Designing a nanobody against YoeB

The binder covers a patch of YoeB, a putative mRNA interferase from Bacteroidota, made of one face of a helix, the loop that follows it, and the end of a strand with its adjoining turn. Lysines and an arginine lie there among hydrophobic side chains and exposed backbone. Every structure and binding outcome here comes from computational prediction, not measurement.

Target sequence: MEVIYSEKAQKDREFWKKSGNKAIMNKISALIEDIQLHPYEGLGKPEQLKHQLSGRWSRRINKEHRIIYKVTEENTIEILDILSLKGHYE

Starting nanobody: EVQLVESGGGVVQPGGSLRLSCVASRIIRDDDYYAWYRQTPGNQRDWLATIYDDDDPDYADSVKGRFTVSRDNAKNTVYLQMNSLRPEDTALYYCRDSNDSYWGQGTLVTVSS

A model of the two together, with the target as the first chain:
Amino acid sequence: MEVIYSEKAQKDREFWKKSGNKAIMNKISALIEDIQLHPYEGLGKPEQLKHQLSGRWSRRINKEHRIIYKVTEENTIEILDILSLKGHYE
Amino acid sequence: EVQLVESGGGVVQPGGSLRLSCVASRIIRDDDYYAWYRQTPGNQRDWLATIYDDDDPDYADSVKGRFTVSRDNAKNTVYLQMNSLRPEDTALYYCRDSNDSYWGQGTLVTVSS
Repeated sequence: MEVIYSEKAQKDREFWKKSGNKAIMNKISALIEDIQLHPYEGLGKPEQLKHQLSGRWSRRINKEHRIIYKVTEENTIEILDILSLKGHYE
Repeated sequence: EVQLVESGGGVVQPGGSLRLSCVASRIIRDDDYYAWYRQTPGNQRDWLATIYDDDDPDYADSVKGRFTVSRDNAKNTVYLQMNSLRPEDTALYYCRDSNDSYWGQGTLVTVSS
């Protein structure tokens, strides 16, 4: 599936890149690849978010941070947030 | 840098069981989670299961109820217990940790009568 990044996600990606944390950058890459192959199961505890979040999903980067994404009507993966904190999106 | 070594593969009959091991070269930390994958020739690697330090494991539908992941932090080892094996479980099996981007050589499981 094709992947697109929101404006927020582009900034988050740059934040992680500048942090110099190679382990987290590798994990983000692995999670995005896994989302492309099977957006609803796999690595990082796939979880559908509740309420009015329009079918948004999360994957765990670590204990503190999540990737937030959705599958669009065009079967595209939209990465919405790569800095989301645990407990701030439910 | 983490190195992961898979072992425990072999030849078994349908309905049989195997336990795979994945030994890590560093201490398993609370930020780490470990996943098992498998691959058949000409295909991409398929995710099977993930084990966390602070949550229940996840399983792919194809193995749920037959495979169980576990970890022994004292030995820096993750296990995959495979029960009720079927011919379609024949593959090269890999483990991967949450902070590492490389693949080892894997361990071969062959299920045939």

Numbering runs sequentially along each chain, without an antibody scheme. At the outset, the binder's CDR1 meets the target's Leu43, Gly44 and Arg60, CDR2 faces Lys45, Arg60 and Lys63, and CDR3 rests on Lys27. Each round makes changes to the binder's best version so far, called the parent sequence.

1. If p.Tyr33Leu and p.Ser101Thr were made, would predicted binding suffer? Yes, severely. In the parent sequence, Tyr33 in CDR1 lies against the target's Leu43 and Gly44 and hydrogen-bonds to the Arg60 backbone, while Ser101 in CDR3 only grazes Asn26. Leucine offers neither ring nor hydroxyl, which may matter, but the variant cannot be placed reliably on the target, so neither change can be singled out.

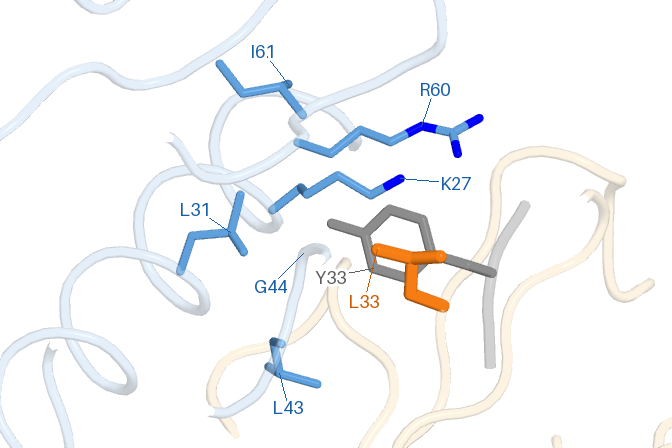
The p.Tyr33Leu site, with the old side chain gray, the new one orange, and target residues including Leu43, Gly44 and Arg60 blue. In every panel, a dashed line is a polar contact in that particular model; a bond that most other predictions lack is treated as absent in the text.

2. Would you expect p.Pro57Ala with p.Asn99Asp to loosen the binder's hold? Yes, in the model it loosens. Asp99 in CDR3 keeps its contact with the target's Lys27 and adds Ala23 and a backbone hydrogen bond to Asn26. In CDR2, however, Ala57 loses proline's faint touch on Lys45, and that lysine's salt bridge shifts from the binder's Asp55 to Asp56. Perhaps the rigid proline helps shape this loop.

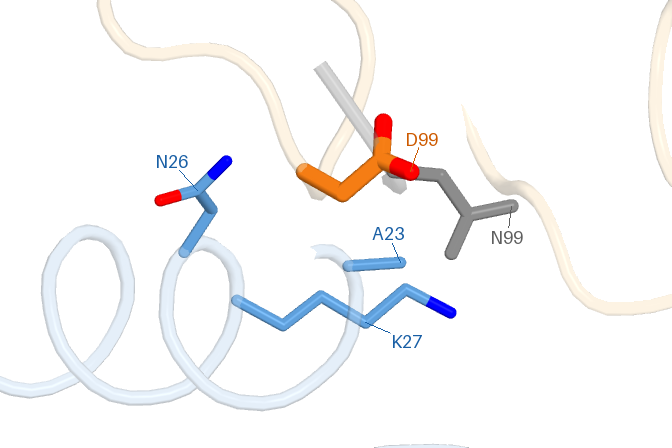
The p.Asn99Asp change beside target Ala23, Asn26 and Lys27.

3. Can p.Asp58Gln with p.Asn99Glu be regarded as beneficial for engaging the target? No, the pair is predicted to be highly detrimental. Glutamine removes the charge with which Asp58 in CDR2 pairs with the target's Lys45, and glutamate puts a longer, charged side chain where Asn99 meets Lys27. No dependable arrangement of the complex emerges, leaving the cause open.

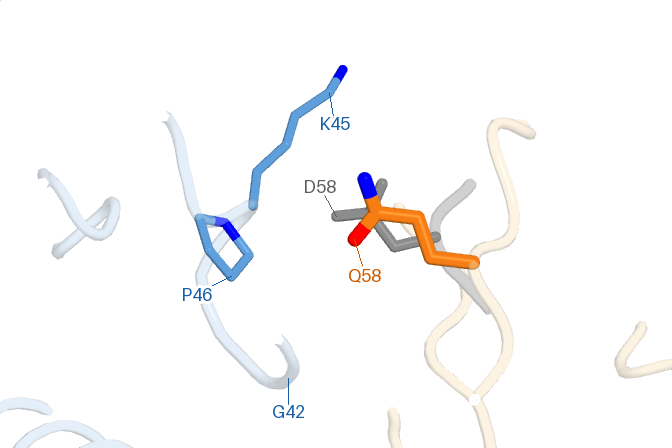
The p.Asp58Gln change beside target Gly42, Lys45 and Pro46.

4. Is the variant with p.Asp53Glu and p.Ser98Ile predicted to be the better binder? Yes, and it becomes the parent sequence. Glu53 in CDR2 keeps the salt bridge to the target's Arg60 but now only leans on Lys63. In CDR3, Ile98 reaches the target's Leu43, a natural partner for a hydrophobic side chain, where serine rested on Lys27. The binder's Asp56 also gains salt bridges to Lys45 and Arg60, although Tyr33 gives up its original contacts. Either change could be responsible.

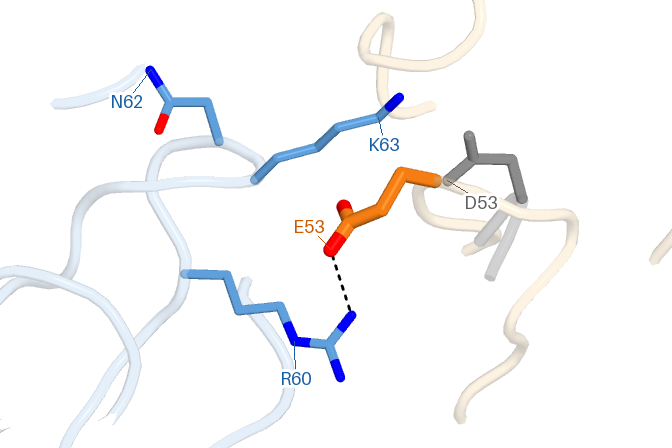
The p.Asp53Glu change beside target Arg60, Asn62 and Lys63.

5. Are p.Tyr33Trp and p.Asp100Ser together a gain, a loss or neutral for binding? A predicted gain, and both are carried forward. Tyr33 by now sits against the target's Lys27, Arg60 and Ile61; tryptophan keeps these and extends to Leu31, Leu43 and Gly44. Its broader ring plausibly fills the hydrophobic space between helix and loop. Ser100 in CDR3, like the aspartate before it, hardly meets Asn26, though its contribution cannot be separated. Elsewhere, the binder's Thr50 reaches Leu43 and Arg96 pairs with Glu33.

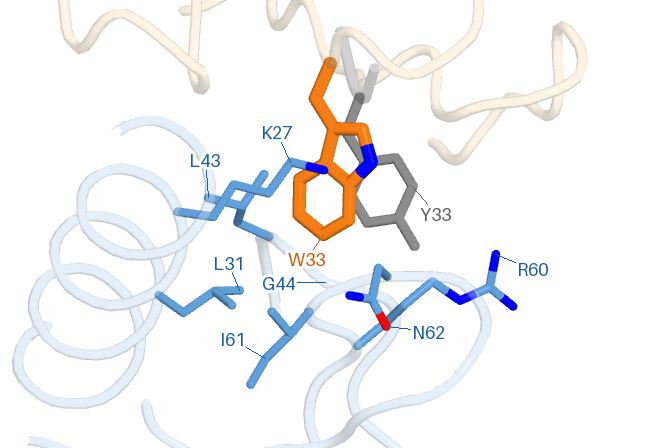
The p.Tyr33Trp change among target Lys27, Leu31, Leu43, Arg60 and Ile61.

6. Is binding worse or better with p.Thr50Val and p.Ser101Ile? Worse, by prediction, so the parent sequence stays. Val50 in CDR2 touches the target's Leu43 just as threonine does, while Ile101 mostly loses serine's contact with Asn26. Both changes trade a hydroxyl for hydrocarbon without finding a new partner, but the contacts explain little beyond that.

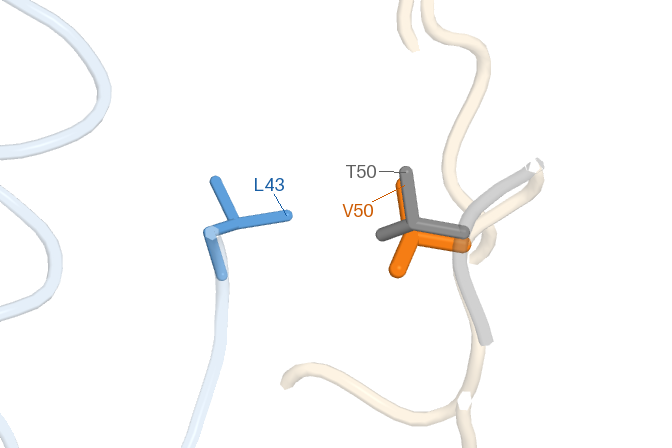
The p.Thr50Val change beside target Leu43.

7. If p.Glu53Trp and p.Ser100Met were made, would binding suffer? Yes, it is predicted to. Trp53 still lies against the target's Lys63 but cannot replace glutamate's salt bridge to Arg60, and Met100 remains at the fringe of Asn26. The likely lesson is that this basic corner rewards charge more than bulk.

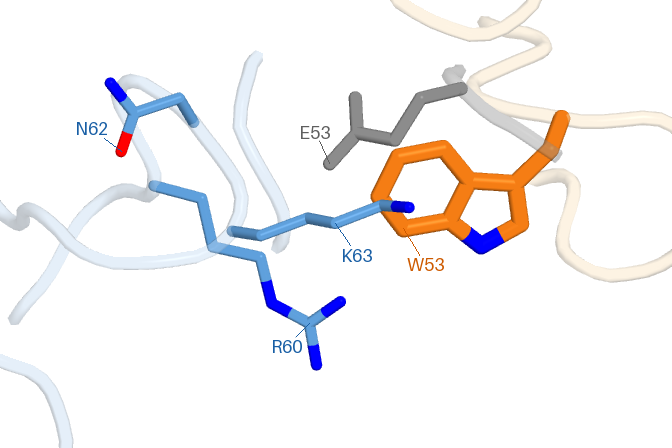
The p.Glu53Trp change beside target Arg60 and Lys63.

8. Would you expect p.Trp33Phe with p.Asp54Asn to loosen the hold? Yes, the modelled hold loosens greatly. Phe33 retains the target's Lys27, Arg60 and Ile61 but falls short of Leu31, Leu43 and Gly44, much as tyrosine did. Neutral Asn54 in CDR2 loses aspartate's salt bridge to Lys63. The binder's Asp30 picks up that lysine, apparently without making up for the smaller ring and missing charge.

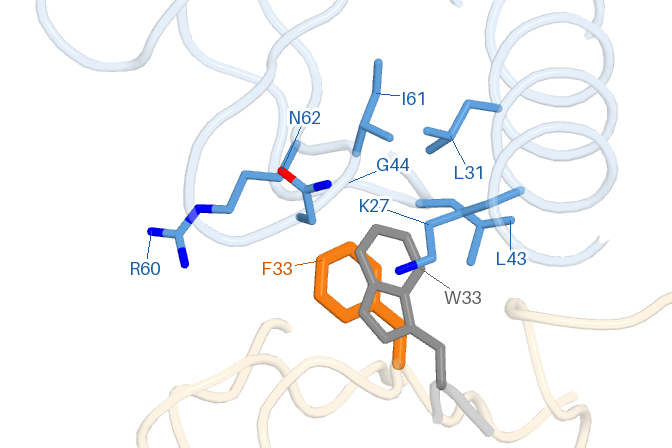
The p.Trp33Phe change among target Lys27, Leu31, Leu43, Arg60 and Ile61.

9. Can p.Tyr52Asp, p.Ile98Thr and p.Asn99Met be regarded as beneficial? No, they are computed to be strongly detrimental. Tyr52 in CDR2 covers the target's Gly44 and Lys45 and hydrogen-bonds to their backbone. Asp52 abandons this for a salt bridge to Arg60, which the binder's Asp56 then loses, so the acid seems merely to displace a neighbor. Thr98 keeps Leu43 but lets go of Lys27, which isoleucine also touches in the parent sequence, while Met99 adds contact with that lysine.

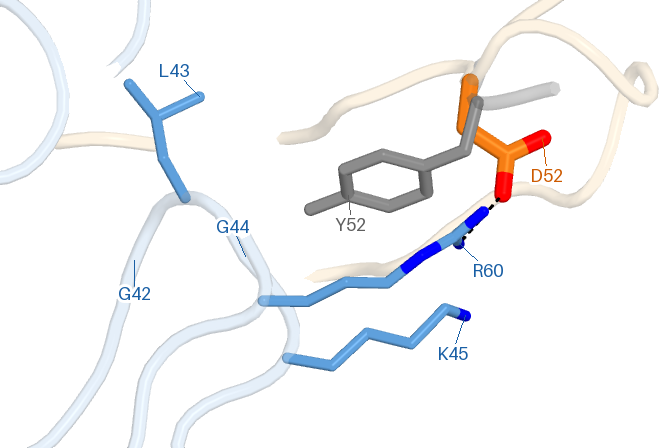
The p.Tyr52Asp change beside target Gly44, Lys45 and Arg60.

10. Is the variant with p.Tyr52Asn and p.Asn99Ser predicted to be the better binder? No, it is predicted worse. Asn52 only brushes the target's Lys45, probably being too short to do tyrosine's job along the loop. Ser99 keeps the backbone hydrogen bond to Asn26 but loses Ala23, and the binder's Trp33 slips off Leu43.

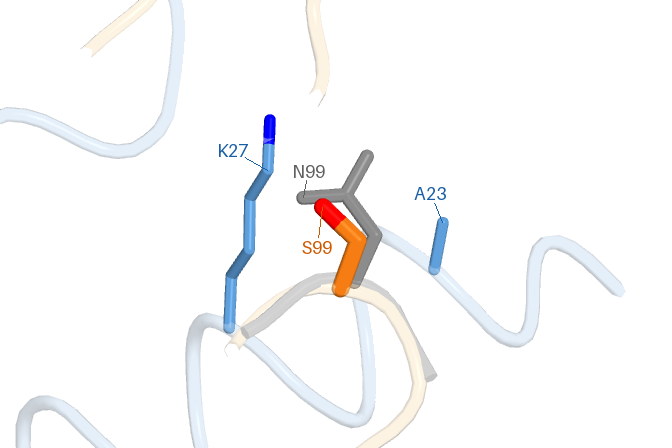
The p.Asn99Ser change beside target Ala23 and Lys27.

11. Are p.Asp56Trp and p.Asn99Gly a gain, a loss or neutral? A large predicted loss. Asp56 in CDR2 forms salt bridges with both Lys45 and Arg60 of the target, whereas tryptophan only rests on Lys45. Gly99 preserves the backbone bond to Asn26 but has no side chain to offer Ala23. Removing an acid from between two positive charges looks costly, though the changes are not tested apart.

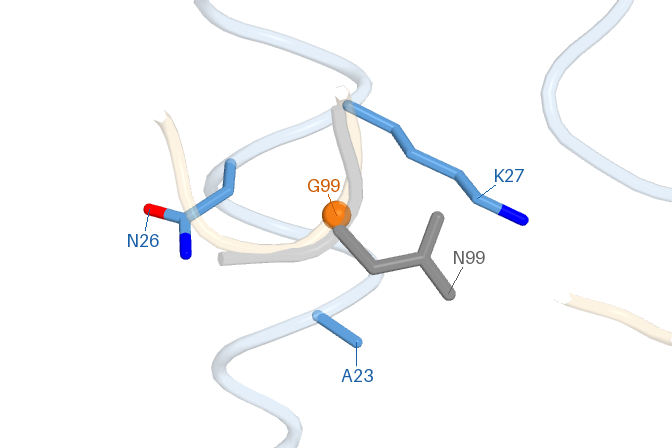
The p.Asn99Gly change beside target Ala23, Asn26 and Lys27.

12. Is binding worse or better with p.Asn99Phe and p.Ser101Tyr? Much worse in the prediction. Tyr101 extends from the target's Asn26 to Ser29 and Ala30 and hydrogen-bonds to Glu33. Yet Phe99, while keeping Ala23, loses the backbone bond to Asn26, and the binder's Trp33 leaves Leu43. Two new rings may push CDR3 out of position, so added contacts need not mean a better fit.

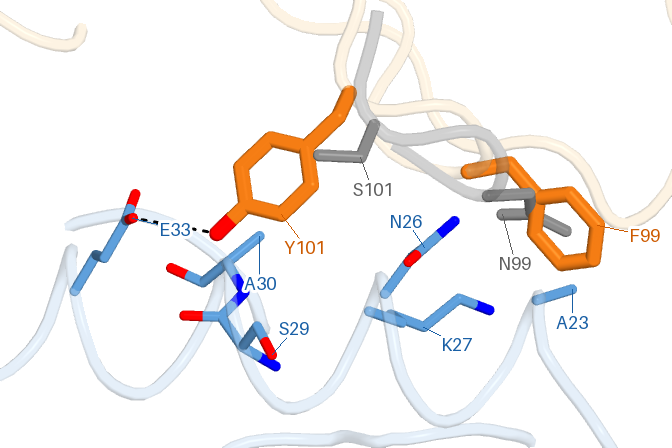
The p.Ser101Tyr and p.Asn99Phe changes beside target Ala23, Asn26, Ala30 and Glu33.

13. If p.Tyr34Phe, p.Asp58Gly and p.Asn99Asp were made, would binding suffer? No, predicted binding actually improves, and all three enter the parent sequence. Asp99 keeps asparagine's contacts and adds a salt bridge to the target's Lys27. Position 34 in CDR1 has no lasting target contact with either residue. Gly58 gives up touching Lys45, while the neighboring Pro57 gains a backbone hydrogen bond to it and framework Trp47 settles on Leu43. Since p.Asn99Asp was also part of the loss in round 2, its companions or the altered parent sequence probably matter.

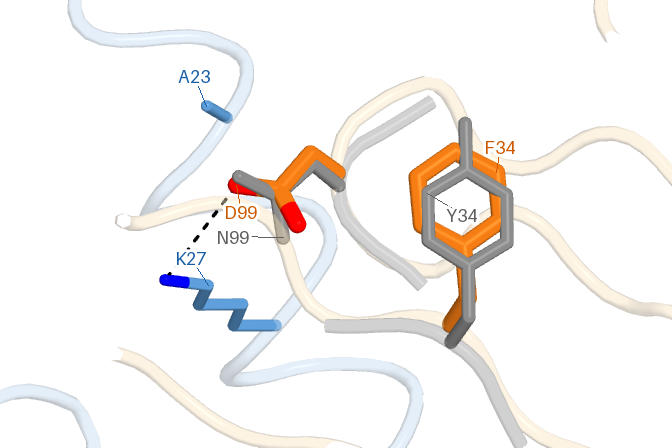
The p.Asn99Asp and p.Tyr34Phe changes, with target Ala23 and Lys27.

14. Would you expect p.Asp56Asn with p.Asp99Tyr to loosen the hold? Yes, the model has it loosening sharply. Asn56 exchanges salt bridges to the target's Lys45 and Arg60 for a backbone hydrogen bond to Lys45, and Tyr99 loses the bridge to Lys27. The binder's Glu53 and Asp54 lose their bridges too. Asparagine is nearly aspartate's shape, suggesting that charge is what counts at position 56.

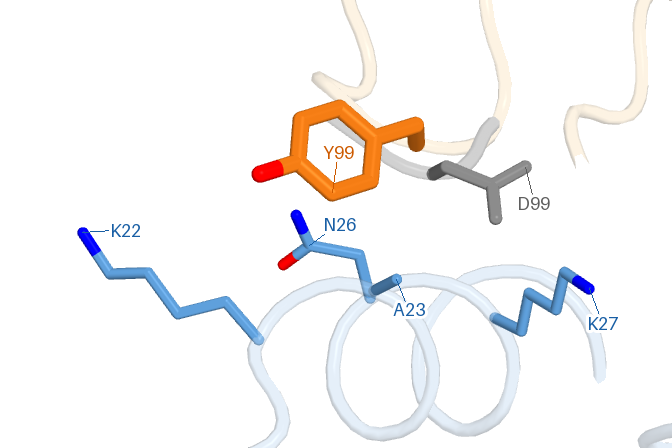
The p.Asp99Tyr change beside target Ala23, Asn26 and Lys27.

15. Can p.Tyr52Val, p.Asp56Tyr and p.Pro57Ile be regarded as beneficial? No, they are expected to be very detrimental. Val52 and Ile57 lose their predecessors' grip on the target's loop at Gly44 and Lys45. Tyr56 takes over some of it, covering both residues and hydrogen-bonding to the backbone of Gly42 and Lys45. But aspartate's salt bridges vanish, as does the one from the binder's Glu53 to Arg60, so relocating the ring seems a poor exchange.

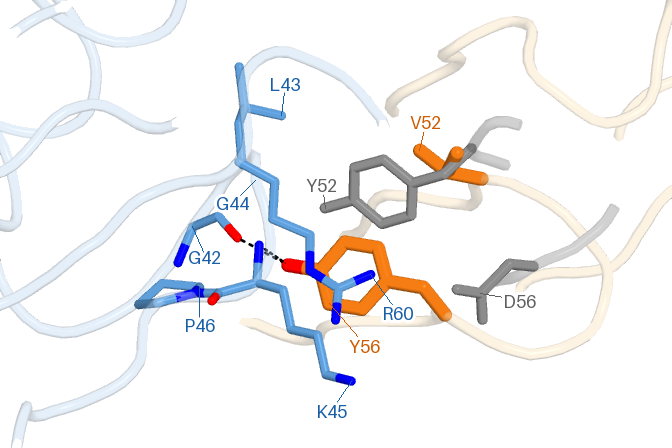
The p.Asp56Tyr and p.Tyr52Val changes beside target Gly42, Gly44, Lys45 and Arg60.

16. Is the variant with p.Asp54Gly, p.Asp56Ile and p.Asp99Ala predicted to be the better binder? No, predicted worse. Gly54 releases the target's Lys63, Ile56 loses Arg60 and scarcely reaches Lys45, and Ala99 drops the bridge to Lys27 while keeping Ala23 and Asn26. Stripping acids from a basic surface plausibly hurts, though the contacts do not explain why this setback is milder than round 14's.

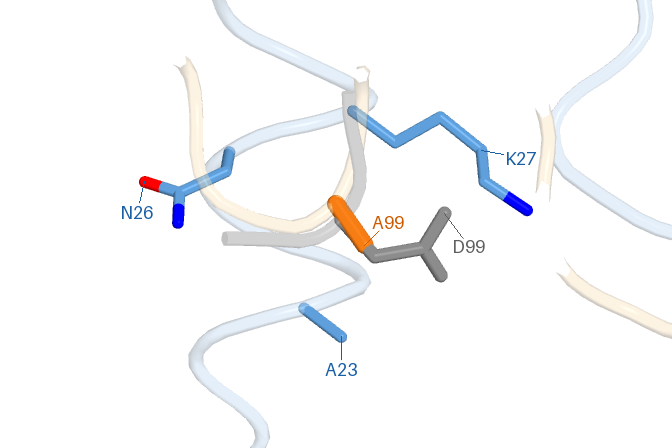
The p.Asp99Ala change beside target Ala23, Asn26 and Lys27.

17. Are p.Asp99Thr and p.Ser101Gly a gain, a loss or neutral? Neutral, as predicted, and the parent sequence is kept. Thr99 loses the salt bridge to the target's Lys27 but holds Ala23 and the backbone bond to Asn26. Gly101 largely withdraws from Asn26, while the binder's Ser100 gains a backbone bond to it, and Tyr52 and Ile98 reach Leu43. The Lys27 bridge thus appears dispensable, at least with these adjustments.

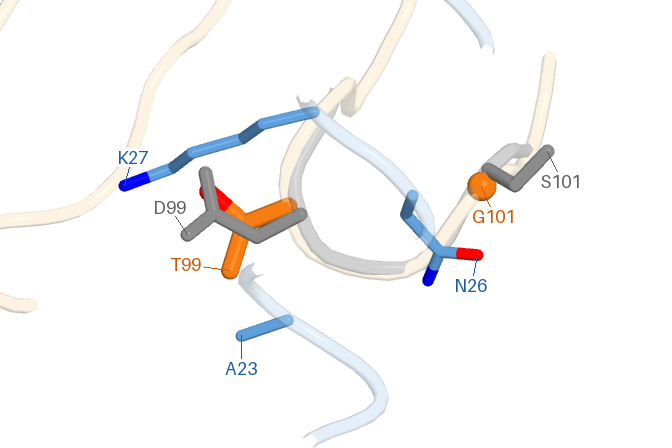
The p.Asp99Thr and p.Ser101Gly changes beside target Ala23, Asn26 and Lys27.

The best design overall comes from round 13 and combines p.Tyr33Trp, p.Tyr34Phe, p.Asp53Glu, p.Asp58Gly, p.Ser98Ile, p.Asn99Asp and p.Asp100Ser. It is predicted to bind far better than the starting nanobody, with a confidently modelled interface.

Final nanobody: EVQLVESGGGVVQPGGSLRLSCVASRIIRDDDWFAWYRQTPGNQRDWLATIYEDDDPGYADSVKGRFTVSRDNAKNTVYLQMNSLRPEDTALYYCRDIDSSYWGQGTLVTVSS

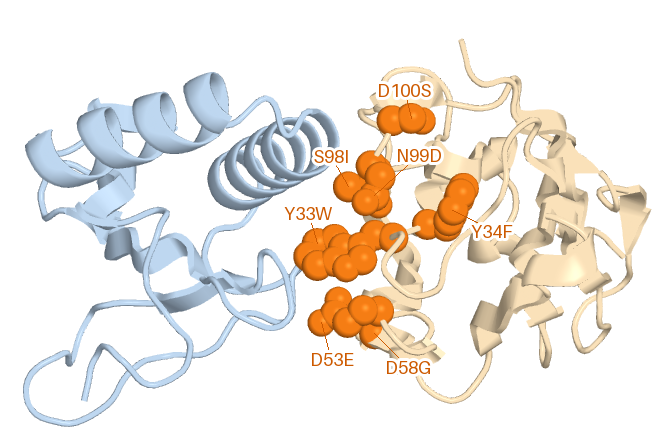
The whole final complex, with the target pale blue, the binder pale orange, and side chains that differ from the start as orange spheres.

What, then, does this target want? Because the changes come in groups, preferences at single positions are inferences. The predictions favor a broad aromatic ring at binder position 33, where tryptophan spans the target's Lys27, Leu31, Leu43, Arg60 and Ile61, with the binder's Trp47 and Thr50 also meeting Leu43. In CDR2 they favor Tyr52 and Pro57 along the target's Gly44 and Lys45, and acids at 53, 54 and 56 facing Lys45, Arg60 and Lys63. Every variant that replaces Asp56 or Tyr52 fares worse.

Along the target's helix, they favor the binder's Arg96 opposite Glu33, hydrophobic Ile98 against Lys27 and Ala30, and a compact residue at 99, such as aspartate or threonine, that touches Ala23 and keeps the backbone bond to Asn26. They weigh against shrinking the ring at 33, neutralizing the acids at 53, 54 and 56, or loading positions 99 to 101 with bulky side chains.